The target was GyrI, a DNA gyrase inhibitor from Fluviicoccus, or possibly one domain of it. Its binding site combined a helical face bearing aromatic and charged side chains with neighbouring strands and loops.

Target sequence: MIVELKERKPVTVACLRYTGPYGAGIEPFWRNTVYEWLREEGLLGRGRYGISLDNPGVTPPEQCRYDAGVEAPLGYFPTQNAHLTTLPGGLYAVTRFQGKPSQIGAVWQALLEAWLPDSGYRHAGSPPYEYVPPDAAFNPVTGEISCEICVPVVKC

Starting sequence of the 94-residue minibinder: DFFLRFTDDDDDEDSPSDFAKTFERLHDYRNKAAPNADDDDKKAIIRNLMRLVEALERRIKNLRAAGDDDFFFLYFFFLQFLFFLLEQLLEQLR

Predicted complex (target, then binder):
Amino acid sequence: MIVELKERKPVTVACLRYTGPYGAGIEPFWRNTVYEWLREEGLLGRGRYGISLDNPGVTPPEQCRYDAGVEAPLGYFPTQNAHLTTLPGGLYAVTRFQGKPSQIGAVWQALLEAWLPDSGYRHAGSPPYEYVPPDAAFNPVTGEISCEICVPVVKC
Amino acid sequence: DFFLRFTDDDDDEDSPSDFAKTFERLHDYRNKAAPNADDDDKKAIIRNLMRLVEALERRIKNLRAAGDDDFFFLYFFFLQFLFFLLEQLLEQLR
Repeated sequence: MIVELKERKPVTVACLRYTGPYGAGIEPFWRNTVYEWLREEGLLGRGRYGISLDNPGVTPPEQCRYDAGVEAPLGYFPTQNAHLTTLPGGLYAVTRFQGKPSQIGAVWQALLEAWLPDSGYRHAGSPPYEYVPPDAAFNPVTGEISCEICVPVVKC
Repeated sequence: DFFLRFTDDDDDEDSPSDFAKTFERLHDYRNKAAPNADDDDKKAIIRNLMRLVEALERRIKNLRAAGDDDFFFLYFFFLQFLFFLLEQLLEQLR
């Protein structure tokens, strides 16, 4: 697995919040709730963030929180149940996912459980996230999509 | 003529193969032609992109009803790319 250490700028994300188990609930949240919100707000062309606020290994499934959204436009005023979340700047361990959407969990696991423990870095404590750039690669023939998997880190 | 080829590809909006061909043409356009397109060419491309957005939104509506997350996200990525191109072209015309 290829992992890059990247310095990131802080970003303010306009989000909707999902609360519940991360497994089966996240994809329907994007499909049924977030997509319509982005469409209604005119935000469909912006880079997307999927932000994992809790660790499902220690947080009960019904209490896990996930924020789905986009980098907020300058002066954006949240509507409906939307809110603003600031992702801190600093050092991130970043790996590129390329595959079908259902396969992303295995890459998260490989990054957090296989790569990070032996890397010389540790989790910095702020939320990890998926980032989909506005021009993210995808393959209409294979059905594969891509994103960046980003974990905030500090050197041990 | 990018405009004429792009318009011809919109005839079968329910075919994933046709969207894949259209995607390849959009990437070729972005990489090879767009830096030198004049304003009339850009306006024609915007019109065709808007038509493609309409077709893709209709496709996404059907996929949402079927609950197919893999294909939903594929076409969601495609739609995001179309809006990204539209925003860039509109910026260039200002």

The binder rested mainly on its fourth helix, with helix 3 reaching target R31, Y35 and E36, and helix 2 meeting the target loop from D135 to P140. Each candidate carried several replacements in the parent sequence, the best design up to that point. Nothing was tested at the bench: all structures and effects on binding were computed.

## Candidate 1: E57Q, F77L

Against GyrI, E57Q with F77L made for a far worse predicted binder. Binder F77, on helix 4, had nestled among target R48, V132, A136, F138, I145 and S146, whereas E57 only grazed the site. Leucine may have fitted that pocket poorly, but the candidate could not be placed reliably, leaving the cause open. The parent sequence was kept.

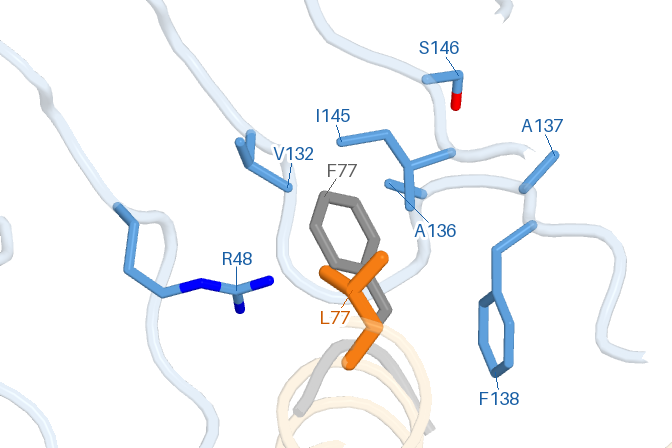
F77L, with the old side chain in gray, the new one in orange, and target residues including R48, F138 and I145 in blue. The close-ups each come from a single predicted structure, whose polar contacts are dashed; the text goes by what most predictions agree on, which may be fewer bonds.

## Candidate 2: I60V, F77W, F81Y, F83V

Our calculations indicated that I60V, F77W, F81Y and F83V together were roughly neutral toward complex formation. Binder W77 retained much of the pocket packing and hydrogen-bonded to the target S146 backbone, while the other replaced positions kept their partners. Binder Q80, however, traded its bonds to target R48 and P133 for bonding to G45. Gains and losses may have cancelled, and nothing was carried forward.

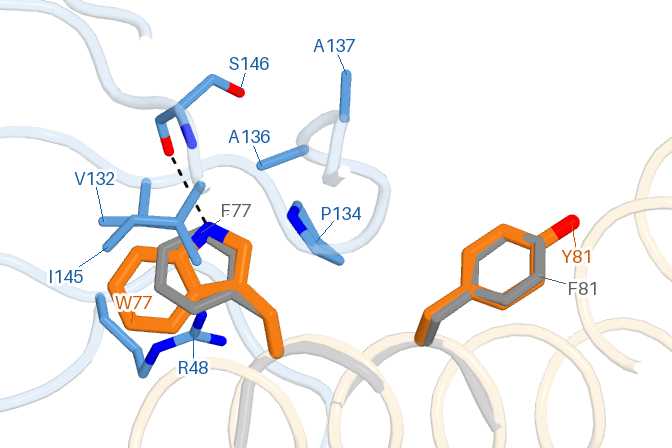
F77W and F81Y near target V132, P134, I145 and S146.

## Candidate 3: R64M, F72L, F77R, F84Y

Predicted binding after R64M, F72L, F77R and F84Y was worse than that of the parent sequence. Binder M64 could not retain the salt bridge to target E36, and L72 lost the phenyl ring's packing against target R31 and Y35. Binder R77 brought a positive charge close to target R48, a plausible source of repulsion, and the binder shifted. The candidate was dropped.

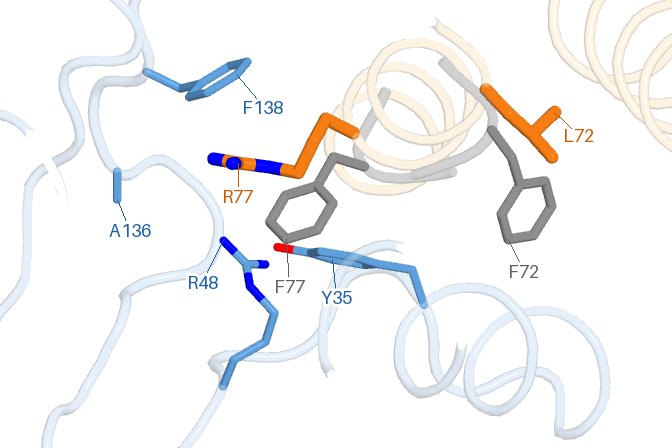
F77R and F72L near target Y35, R48 and F138, with the old binder laid onto the new pose.

## Candidate 4: R64F, F77S

R64F with F77S made for an essentially unchanged binder in the model. Binder F64 still lay against target R31 and Y35, without the E36 salt bridge, and the small S77 reached only target F138. Binder F72 and F73 picked up target W30 and I145, respectively, perhaps compensating. The parent sequence stayed, although neither the salt bridge nor a ring at binder position 77 appeared indispensable.

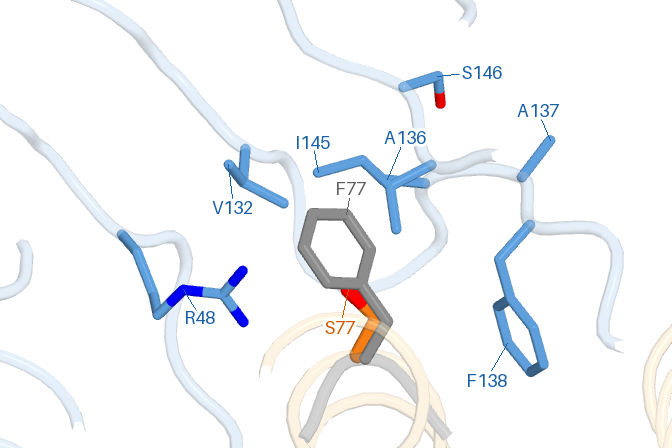
F77S among target R48, V132, F138 and I145.

## Candidate 5: A20M, F83Y, F84L, E87P

The calculations indicated that A20M, F83Y, F84L and E87P strongly disfavored complex formation. Binder A20 had touched target P140, F83 had met target L44, and F84 had covered target P134 and D135. Proline lacks the backbone hydrogen used in helical bonding, so P87 may have distorted helix 4. No trustworthy complex emerged to check this, and the set was discarded.

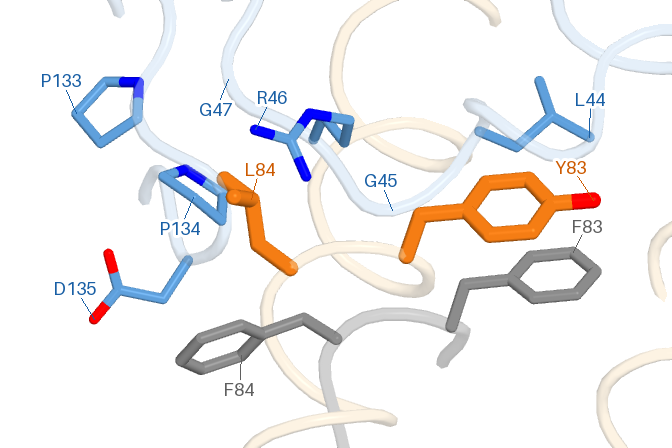
F84L and F83Y near target L44, P134 and D135, with the candidate laid onto the earlier design's pose.

## Candidate 6: E57H, I60F, F77E, E87S

After E57H, I60F, F77E and E87S, computed binding fell far below that of the parent sequence, which was retained. Burying glutamate in the largely nonpolar surroundings of binder F77 would be costly, and a bulkier residue at position 60 might crowd target Y35. Both explanations remained conjecture because the model found no dependable binding arrangement.

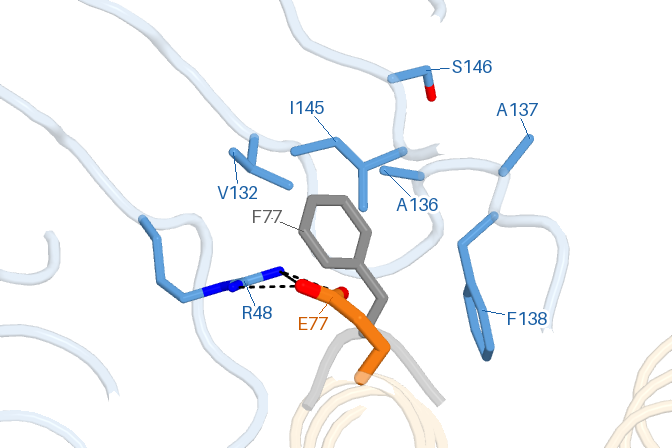
F77E with target R48, V132, F138 and I145.

## Candidate 7: F23Y, F77Q

Against the target, F23Y with F77Q made for a better predicted binder. Binder Y23, on helix 2, preserved the ring's packing against target F138 and P140. Binder Q77 still lay along target V132, F138 and I145, and added hydrogen bonds to the backbones of A137 and S146. An uncharged amide plausibly suited a nonpolar pocket edged with backbone groups, though neither replacement was tested alone. Both entered the parent sequence.

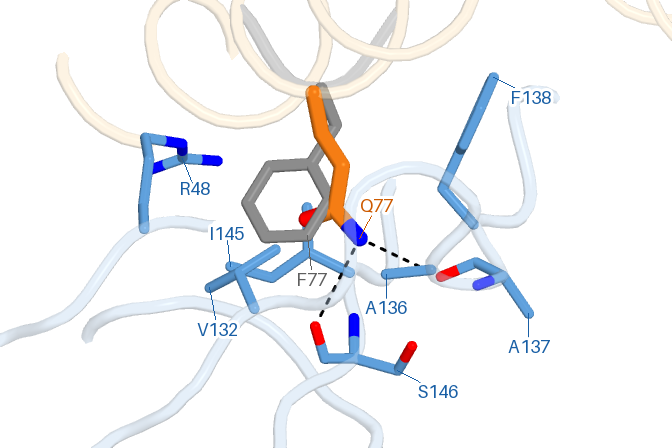
F77Q among target V132, A137, F138, I145 and S146.

## Candidate 8: P16A, H27K, L63A, F84Y

Our calculations indicated that P16A, H27K, L63A and F84Y jointly favored complex formation. Binder Y84 stayed against target P134 and D135, while positions 16, 27 and 63 had little or no target contact before or after. Binder Y23 gained a hydrogen bond to the target F138 backbone, and Q77 exchanged its bond to target A137 for packing against A136. Removing a proline may have steadied helix 2, but the contacts singled out no cause. This candidate became the parent sequence.

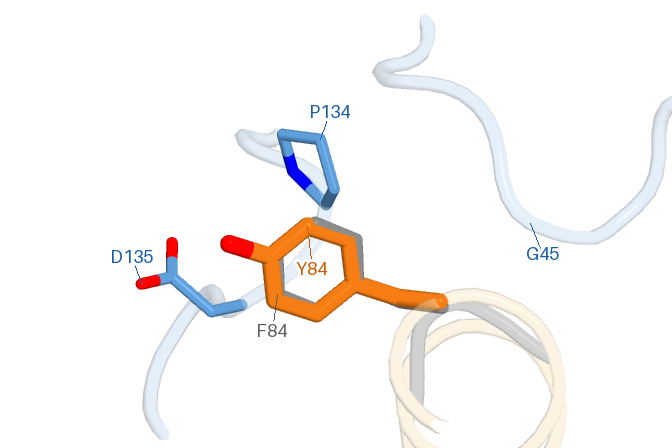
F84Y beside target G45, P134 and D135.

## Candidate 9: A16N, Y23F, G67T, F76M

Modelled binding after A16N, Y23F, G67T and F76M was worse than that of the new parent sequence. Back as phenylalanine, binder residue 23 lost its hydrogen bond to target F138 and its contact with P140. Binder M76 kept target W30, Y35 and R48 but no longer reached L44. These losses may have outweighed the new packing of binder T67 against target R31, and the set was dropped.

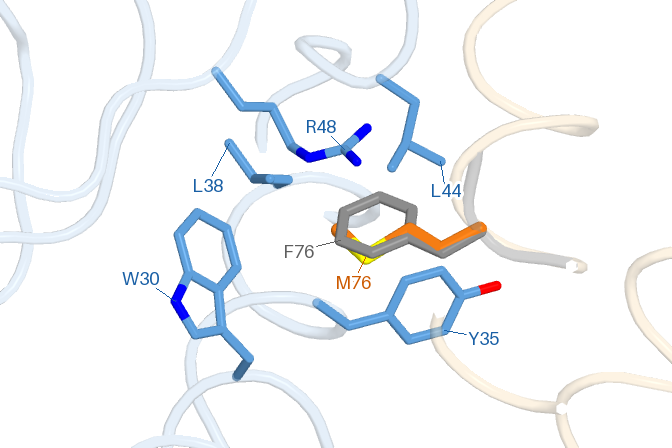
F76M among target W30, Y35, L44 and R48.

## Candidate 10: Y23L, D69E, F81K, E87Y

Y23L, D69E, F81K and E87Y made for a much poorer binder in the prediction. Binder L23 lost its hold on target F138 and P140, and E69 gave up aspartate's salt bridge to target R31 despite having the same charge. The binder shifted, also parting its R30 from target D135. New contacts, including a hydrogen bond from binder K81 to the target A136 backbone, apparently could not compensate. The parent sequence stood.

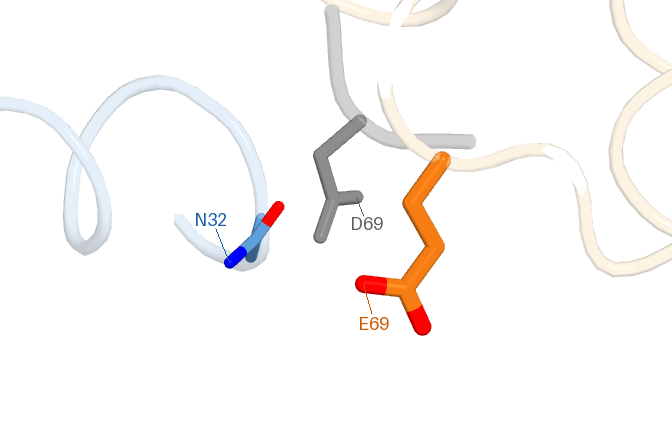
D69E near target N32, with the old binder laid onto the new pose.

## Candidate 11: A16Y, Y23M, R64Y, D69M

By our calculations, A16Y, Y23M, R64Y and D69M heavily disfavored complex formation. Every new side chain packed against the target, but the salt bridges from binder R64 to target E36 and from binder D69 to target R31 were gone. So were the hydrogen bonds from binder Y23 and R64 to the target backbone. Packing seemed a poor substitute for these combined polar interactions, and no replacement was kept.

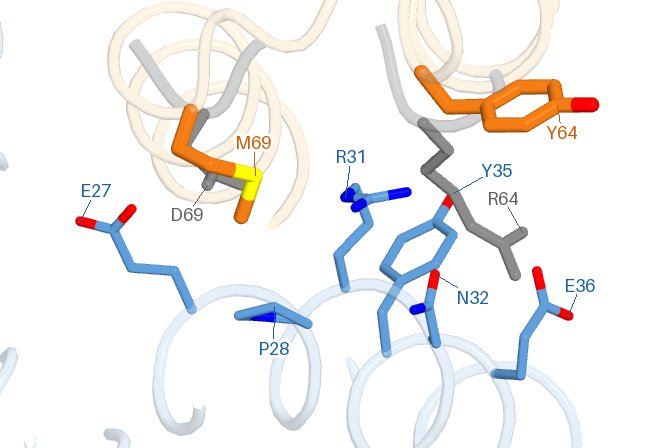
R64Y and D69M facing target E27, R31, Y35 and E36.

## Candidate 12: A20V, E57K, D69N, F73L

With A20V, E57K, D69N and F73L, expected binding was far worse than that of the parent sequence. Binder N69 removed a negative charge near target E27, but offered target R31 hydrogen bonding in place of a salt bridge. Binder L73 lost the ring's contacts with target E27 and W30, keeping P101 and gaining I145. Either loss could have loosened this end of helix 4, and the candidate was rejected.

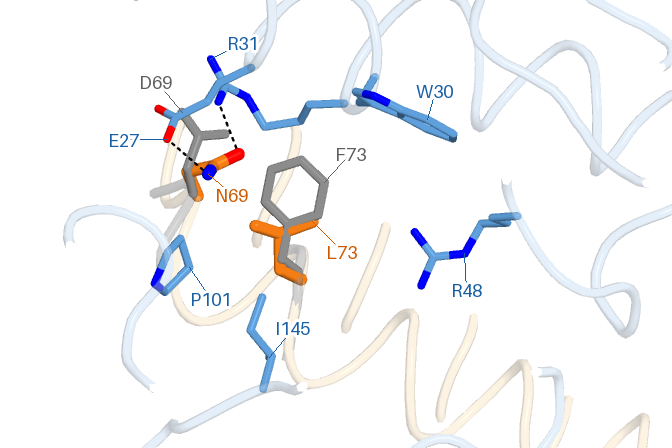
D69N and F73L near target E27, W30, R31 and P101.

## Candidate 13: D1S, S17R

D1S with S17R left the predicted strength of binding about unchanged. Neither the binder's first residue nor position 17 in helix 2 engaged the target consistently before or after, which probably explained why altering their charges mattered so little. The parent sequence was retained.

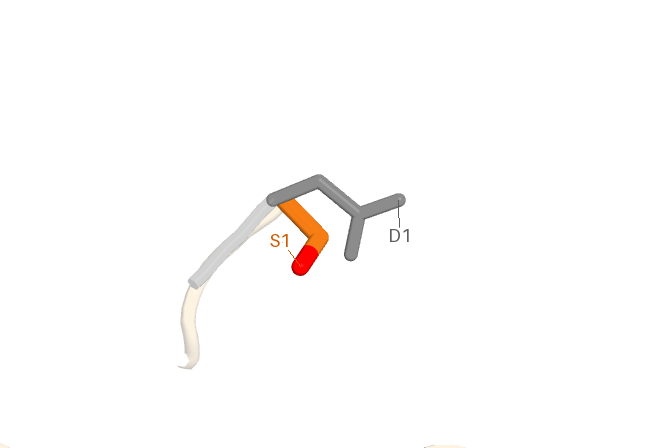
D1S, with no target residue close enough to be drawn.

## Candidate 14: R64Y, Q80N

The calculations indicated that R64Y with Q80N disfavored complex formation. Binder Y64 still touched target R31 but lost the hydrogen bond to its backbone, the Y35 packing and the E36 salt bridge. Binder Q80 had bonded to target R48 and the backbones of P133 and P134, whereas the shorter N80 turned to the backbones of target G45 and R46. Neither replacement was adopted.

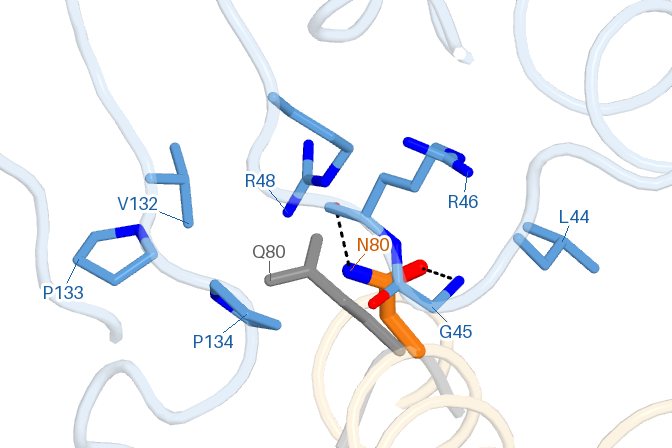
Q80N among target G45, R46, R48, P133 and P134.

## Candidate 15: F71R, Q80N

Predicted binding after F71R and Q80N was on par with that of the parent sequence, which stayed in place. Binder position 71 had no lasting target contact in either form, and N80 again bonded to target G45 and R46. This suggested that asparagine was tolerated and that R64Y was the likelier liability in candidate 14, although an offsetting effect of F71R could not be excluded.

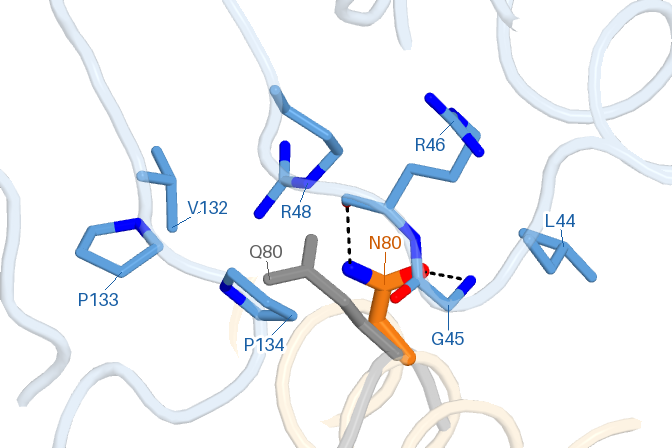
Q80N with target G45, R46, R48 and P134.

## The resulting design and what GyrI favored

Candidate 8 was the best overall, carrying P16A, F23Y, H27K, L63A, F77Q and F84Y. It was predicted to bind far better than the starting design, with a confidently modelled interface.

Final sequence: DFFLRFTDDDDDEDSASDFAKTYERLKDYRNKAAPNADDDDKKAIIRNLMRLVEALERRIKNARAAGDDDFFFLYFQFLQFLFYLLEQLLEQLR

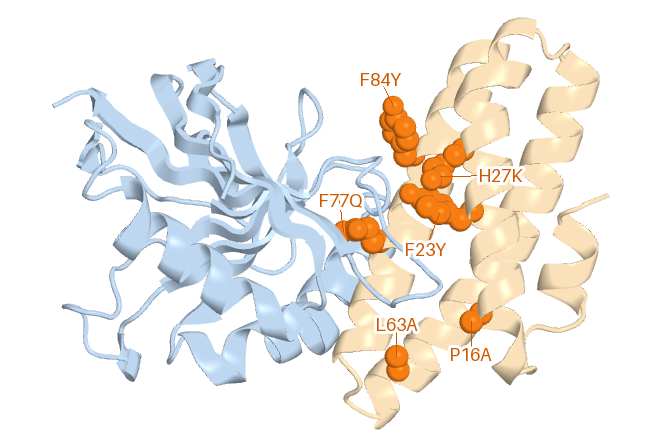
The whole final complex, with the target in pale blue, the binder in pale orange and the side chains that differ from the start as orange spheres.

The predictions favored an aromatic face on binder helix 4, with F72, F73 and F76 gathered around target W30 and Y35, and L74 and F78 against target F138. Every candidate that gave up the ring at 72, 73 or 76 fared worse, though always with other replacements present.

Within that face, the favored design used neutral amides to reach the target backbone: glutamine at binder position 77 and at 80, where asparagine also seemed acceptable. Tryptophan and serine at 77 appeared in neutral candidates, while leucine and both charged residues appeared in poorer ones, so size alone was no guide.

Around the edges, the predictions favored tyrosine at binder position 23, where it could both pack against and hydrogen-bond to target F138, and an aromatic residue at 84 over target P134 and D135. They also favored complementary charges, with binder D69, R64 and R30 facing target R31, E36 and D135, respectively. All candidates that replaced D69 fared far worse, whereas position 64 accepted phenylalanine in one combination. As far as grouped replacements could show, the binder changes to avoid were a charge at 77, loss of aspartate at 69 or of the central rings, tyrosine at 64, and proline within helix 4.